Reshaping a nanobody against a DUF695 protein

The target was a DUF695 domain-containing protein from Hyphomicrobiales, and the site was a largely helical surface bordered by strands and loops.

Target sequence: MRRKGELSRAAIDHGWPFQVALPTEDERGERLRFDRDAERFCRGLHLSLAPRQHHVCRDDKWWTIYCFAEAEHAERFRKAFDGVPFDPRERGKGRSWMKWEASPKHRGP

Starting nanobody, numbered sequentially like the target: QVQLQESGGGLVQAGGSLRLSCAASGRTRSLKMMGWFRQAPGKEREFVAAVQLKDGSTYNADSVKGRFTISRDNAKNTVSLQMNSLKPEDTAVYYCAALELLSVGELPVFYWGQGTQVTVSS

Predicted starting complex, target first:
């Protein structure tokens, strides 16, 4: 799953905590092209995009999480792509680690 | 479906100017942003400039800041790229791009034009 030398999800959440969710394209080829075009946008504007992104699922729909080191950069990306803010603490735990468990306002007692 | 048609490319001497235009047709009401990418021979496609269609906010890659100006004409669904102080390094195929955002929960979509050649001679 994670390749040698690849940063862990925890390392990404620590170094790039400001995150934005966009819906994921179902077709792999189109998803990869969108990700490359979004990366080119970020690179041209010097936005602090993490070296890799994460995927989560909510209501049977997949989302790609774009992670930024600076809050202002994440907000610029969010506005440009009409994205949804993502809080890493809204990820599921254990076997649910790929689930997006947002709302209600509190996740537990 | 959105269709994009570029115009205005050509040959120009270094230090010169050129104006590119891109007209959008089809389902244009859901377009949120239009702009330009370019690809030089042997290089990857790179972002150049974009404008948000609703409020006119612009984004410019550092490589063209101060030299290129993007503008919009919403009545004609057209964006233009004024390119000044052109350098041989600006030689590339320039692609118009549009970003469509239909509704919350749907994937944004990039649309691409066919490209127009810009050649800057020394």

The target's helices displayed hydrophobic Phe34, Phe41, Leu45, Ala80 and Phe81, with Pro23, Glu25 and Asp82 nearby. Every structure and outcome here was a computer model's judgment of the interface, and none was measured in a laboratory. Each step changed the best design so far, called the parent sequence, and was compared with it.

The first step changed the binder's Tyr59 to Trp, Leu99 to Phe, Glu106 to Ile and Phe110 to Ile. On the target, Tyr59 had touched Phe41 and Leu45, Leu99 had met Phe81, Glu106 had grazed Pro23, and Phe110 had lain against Phe34, Asp37 and Phe81. Predicted affinity was lower. The variant had no reliable placement, and no single change could be blamed.

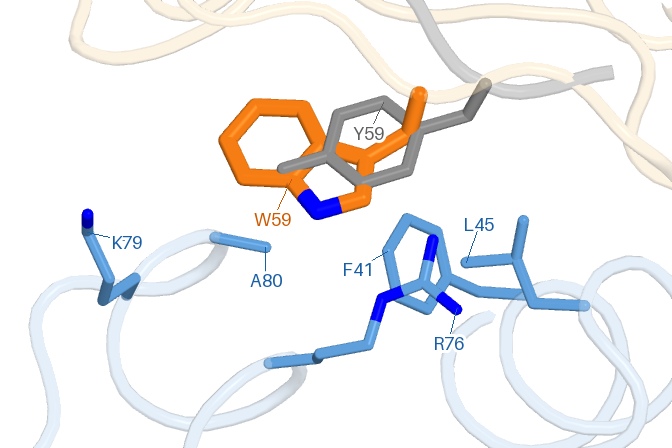
Tyr59 to Trp near target Phe41, Leu45 and Ala80, with the old side chain gray, the new one orange and target residues blue. In every panel, a dashed line is a polar contact in that particular model; only those that persist from model to model count as bonds in the text.

Next came Leu101 to Met and Phe110 to Leu, both in the binder's CDR3 loop. Leu101 had rested on target Asp82, and Phe110 on Phe34, Asp37 and Phe81. The result was a large predicted loss, with an uncertain binding geometry. Removing a ring from between target phenylalanines was a plausible cause, though it was not tested alone.

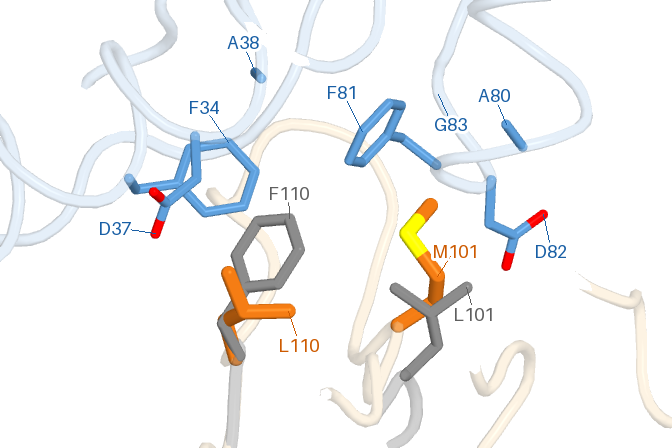
Phe110 to Leu and Leu101 to Met, overlaid on the parent's pose near target Phe34, Phe81 and Asp82.

The third step changed Pro108 to Ile, where the proline had contacted target Phe34. Predicted affinity fell sharply, and no dependable pose emerged. Isoleucine branches close to the backbone and may have fitted this part of CDR3 poorly.

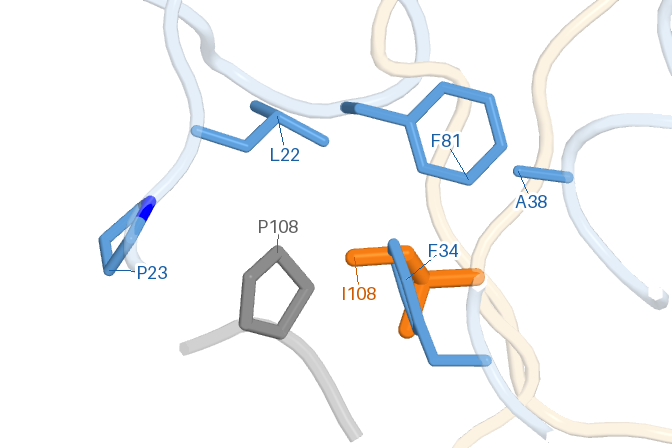
Pro108 to Ile, overlaid on the parent's pose near target Leu22, Pro23 and Phe34.

Step four paired Tyr59 to Asp in CDR2 with Gly105 to Phe in CDR3. The tyrosine had covered target Phe41 and Leu45, while the glycine's backbone had hydrogen-bonded to Lys61. A large predicted loss followed, without a trustworthy pose. A carboxylate would be poor company for that oily surface, but the bulky Phe105 might also have contributed.

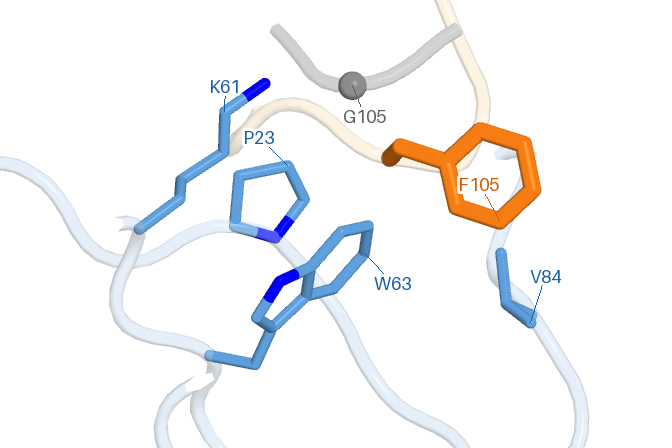
Gly105 to Phe, overlaid on the parent's pose near target Pro23, Lys61 and Trp63.

Step five changed Leu107 to Ile, at a CDR3 position lying along target Pro23, Thr24 and Glu25. Predicted affinity was much higher, and this became the parent sequence. Isoleucine touched the same residues, while the binder's Lys32 gained a salt bridge to target Asp82. The different branching may have settled the loop better, though the local contacts did not explain so large an effect.

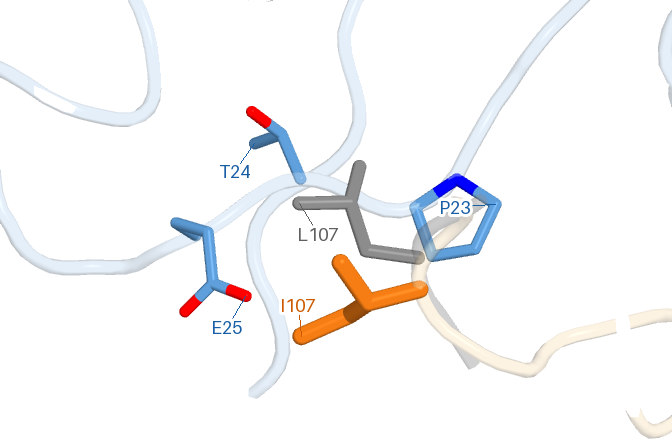
Leu107 to Ile beside target Pro23, Thr24 and Glu25.

Step six combined Ile107 to Lys with Pro108 to Phe. Ile107 had touched target Pro23, Thr24 and Glu25, and Pro108 had touched Pro23 and Phe34. This brought a predicted gain, and both changes were carried forward. Lys107 kept Thr24 and Glu25, while Phe108 added Leu22 and a backbone hydrogen bond with Pro23, a bond that proline, lacking an amide hydrogen, cannot donate. Elsewhere, binder Arg45 gained a salt bridge to target Asp37 but neared the like-charged Arg40, and Leu101 left Asp82. The extra packing and hydrogen bond may have helped, but neither change could claim sole credit.

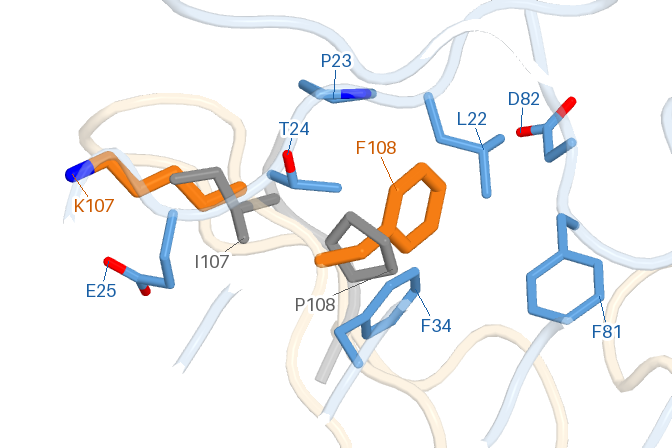
Pro108 to Phe and Ile107 to Lys near target Leu22, Pro23, Glu25 and Phe34.

In step seven, Tyr59 to Leu replaced a ring that now contacted target Phe41, Leu45 and Ala80. The predicted loss was large, and the model could not place the binder with confidence. Hydrophobicity alone was apparently insufficient here.

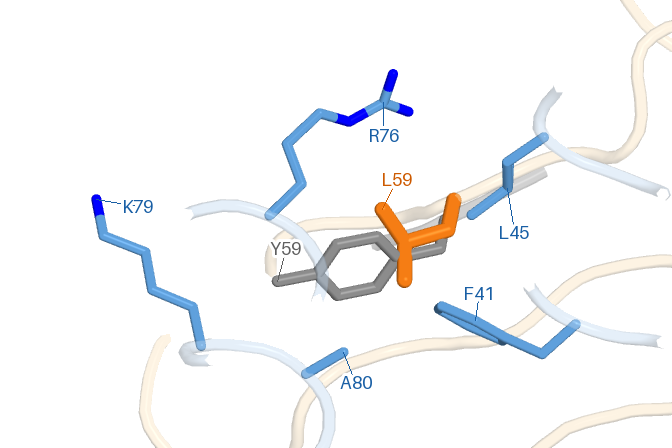
Tyr59 to Leu near target Phe41, Leu45 and Ala80.

Step eight tried Tyr59 to Trp by itself, against the same Phe41, Leu45 and Ala80. Predicted affinity was far lower. Tryptophan kept those contacts and reached Lys79, but binder Gln52 lost target Ala80 and binder Phe110 lost Phe81. The larger ring probably nudged its neighbors out of place, suggesting that the spot suited tyrosine's particular shape.

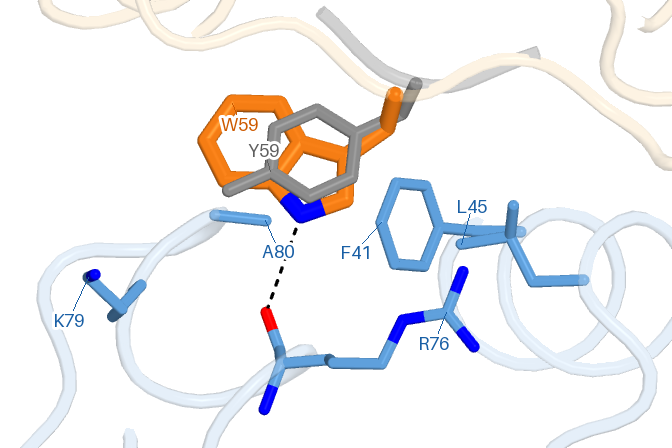
Tyr59 to Trp near target Phe41, Leu45, Lys79 and Ala80.

Step nine changed Gly105 to Asp, where the glycine now only brushed target Lys61. Predicted affinity was essentially unchanged, and the parent sequence stayed. The aspartate made no lasting target contact and presumably faced solvent.

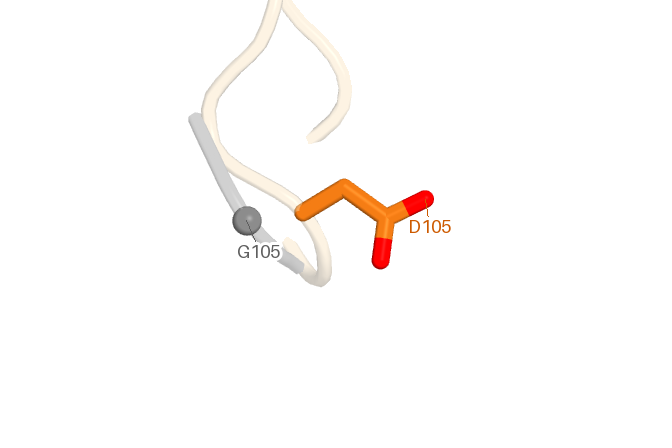
Gly105 to Asp, with no target residue close enough to be drawn.

Step ten joined Leu101 to Ile with Gly105 to Thr. The old residues had only skimmed target Pro23 and Lys61, respectively. The pair gave a predicted loss. Neither new residue held a steady contact, although binder Lys32 gained packing against Asp82 and Phe108 against Phe81. These contacts offered no clear explanation.

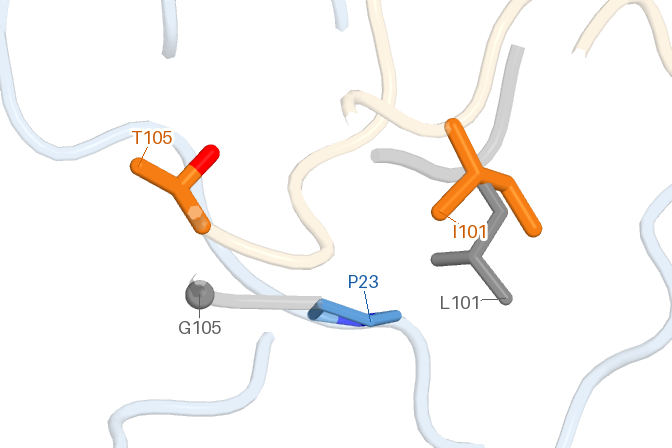
Leu101 to Ile and Gly105 to Thr near target Pro23.

Step eleven made the changes Met33 to Arg, Ser57 to Thr, Glu106 to Gly and Phe108 to Pro. Met33, in CDR1, had touched target Ala80 and Phe81, while Ser57 had no regular partner. Glu106 had formed a salt bridge with Lys61, and Phe108 had met Leu22, Pro23 and Phe34. Predicted affinity dropped steeply, leaving no convincing pose. A charge against Ala80 and Phe81 was one suspect among several.

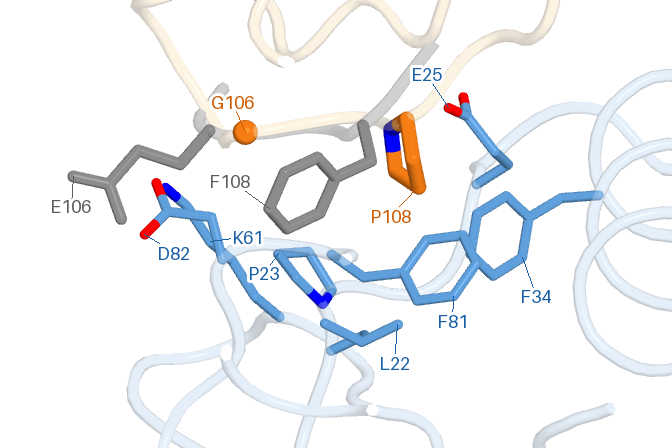
Phe108 to Pro and Glu106 to Gly near target Pro23, Phe34 and Lys61.

Step twelve changed Leu99 to Arg, where the leucine had nestled against target Phe34 and Phe81. This was a large predicted loss, and the pose became uncertain. Burying a long, charged side chain among those rings would probably be costly.

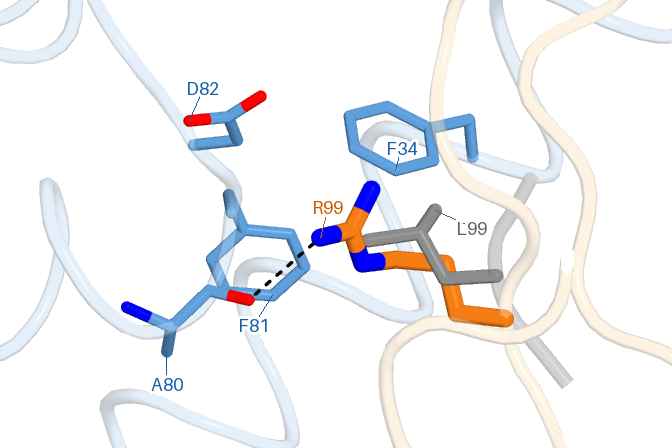
Leu99 to Arg near target Phe34 and Phe81.

Step thirteen combined Gln52 to Arg, Glu106 to Gly, Lys107 to Ile and Phe108 to Pro. Gln52, in CDR2, had touched target Ala80 and hydrogen-bonded to the backbone of Lys79. Glu106 had paired with Lys61, Lys107 had touched Thr24 and Glu25, and Phe108 had met Leu22, Pro23 and Phe34. Predicted affinity was higher, making this the new parent sequence.

Arg52 kept glutamine's contacts, lay along Lys79 and formed a salt bridge with Asp82, as binder Lys32 gave up its own. Ile107 regained Pro23, Pro108 kept the packing without the backbone bond, and Leu101 returned to Asp82. The Glu106 and Arg45 salt bridges disappeared. Arginine's reach and charge plausibly suited this acidic edge, but its contribution was not isolated. Since Gly106 and Pro108 had also appeared in step eleven, suspicion there shifted toward Arg33.

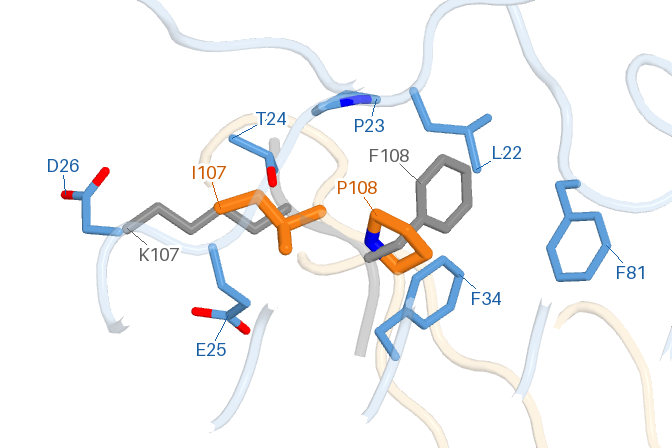
Phe108 to Pro and Lys107 to Ile near target Leu22, Pro23, Glu25 and Phe34.

Step fourteen changed Met33 to Asp, at the contact with target Ala80 and Phe81. A large predicted loss resulted, with no reliable placement. Taken with the earlier arginine, this suggested that the nonpolar patch disfavored either charge.

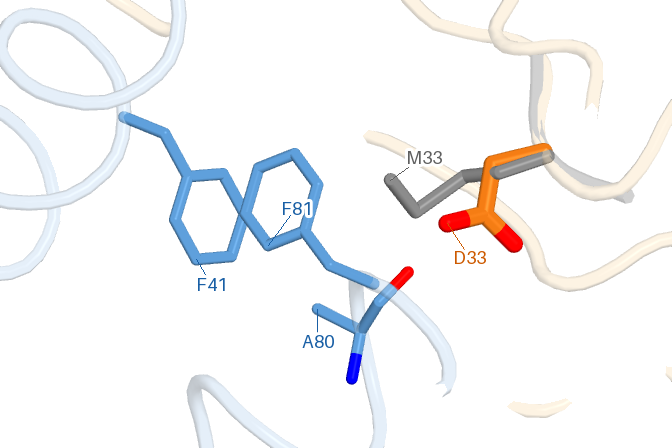
Met33 to Asp near target Phe41, Ala80 and Phe81.

Step fifteen tested Gly105 to Thr alone, where glycine had lightly touched target Pro23 and Lys61. Predicted affinity hardly moved, and the change was not kept. Threonine grazed Pro23, while binder Pro108 lost Leu22 and Pro23. This tolerance pointed to Ile101 as the likelier problem in step ten, although the parent sequence differed.

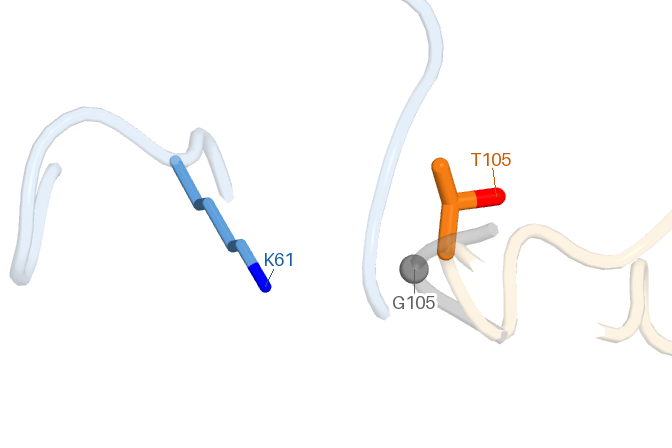
Gly105 to Thr near target Lys61.

Step sixteen changed Tyr59 to His, Leu102 to Gln, Ile107 to Tyr and Val109 to Ile. Tyr59 had touched target Phe41, Leu45 and Ala80, hydrogen-bonding to the Ala80 backbone. Leu102 had brushed Glu25, Ile107 had lain along Pro23, Thr24 and Glu25, and Val109 had no steady partner. Predicted affinity was much lower. His59 lost Ala80 entirely, Gln102 made no lasting contact, Tyr107 gave up Thr24 but hydrogen-bonded to Glu25, and Ile109 grazed Phe34. The shorter ring at 59 was a likely contributor, given that position's history.

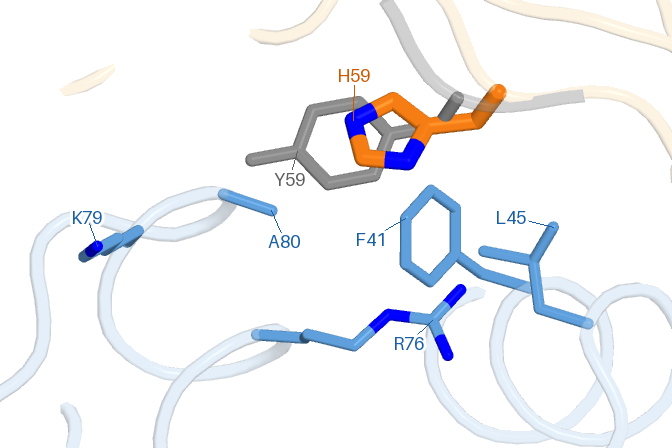
Tyr59 to His near target Phe41, Leu45 and Ala80.

Step seventeen changed Leu99 to Ser, where leucine had rested on target Phe81. The predicted loss was large, and no dependable pose was found. Small, polar serine probably left the ring poorly covered, so, as with arginine, a well-fitting hydrophobic contact was lost.

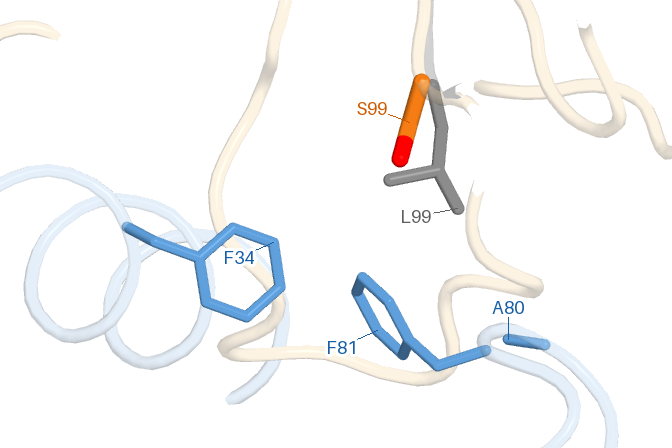
Leu99 to Ser, overlaid on the parent's pose near target Phe34, Ala80 and Phe81.

The best design overall came from step thirteen. It differed from the start by Gln52 to Arg, Glu106 to Gly and Leu107 to Ile, and had a confidently modelled interface and much higher predicted affinity.

Final sequence: QVQLQESGGGLVQAGGSLRLSCAASGRTRSLKMMGWFRQAPGKEREFVAAVRLKDGSTYNADSVKGRFTISRDNAKNTVSLQMNSLKPEDTAVYYCAALELLSVGGIPVFYWGQGTQVTVSS

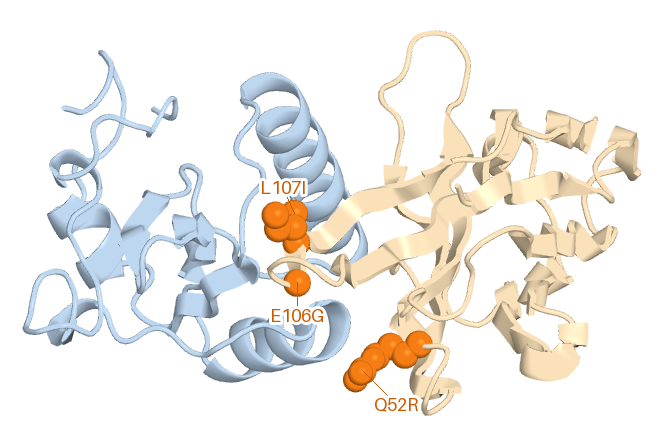
The final complex, with the target pale blue, the binder pale orange and side chains that differ from the start as orange spheres.

For this target, the predictions favored a closely fitted hydrophobic center. That meant binder Tyr59 over target Phe41, Leu45 and Ala80, nonpolar Met33 and Leu99 against Phe81, and probably aromatic Phe110 between Phe34 and Phe81. Framework Phe47, never varied, also covered Phe41 and Leu45. Along the target's Pro23 to Glu25 stretch, they favored isoleucine over leucine at 107, with proline at 108, or else Lys107 together with Phe108. Arg52 facing Asp82 belonged to the best combination, while position 105 accepted aspartate or threonine without benefit. The changes they argued against were replacing Tyr59, putting a charge at 33, making 99 charged or small and polar, and placing isoleucine at 108.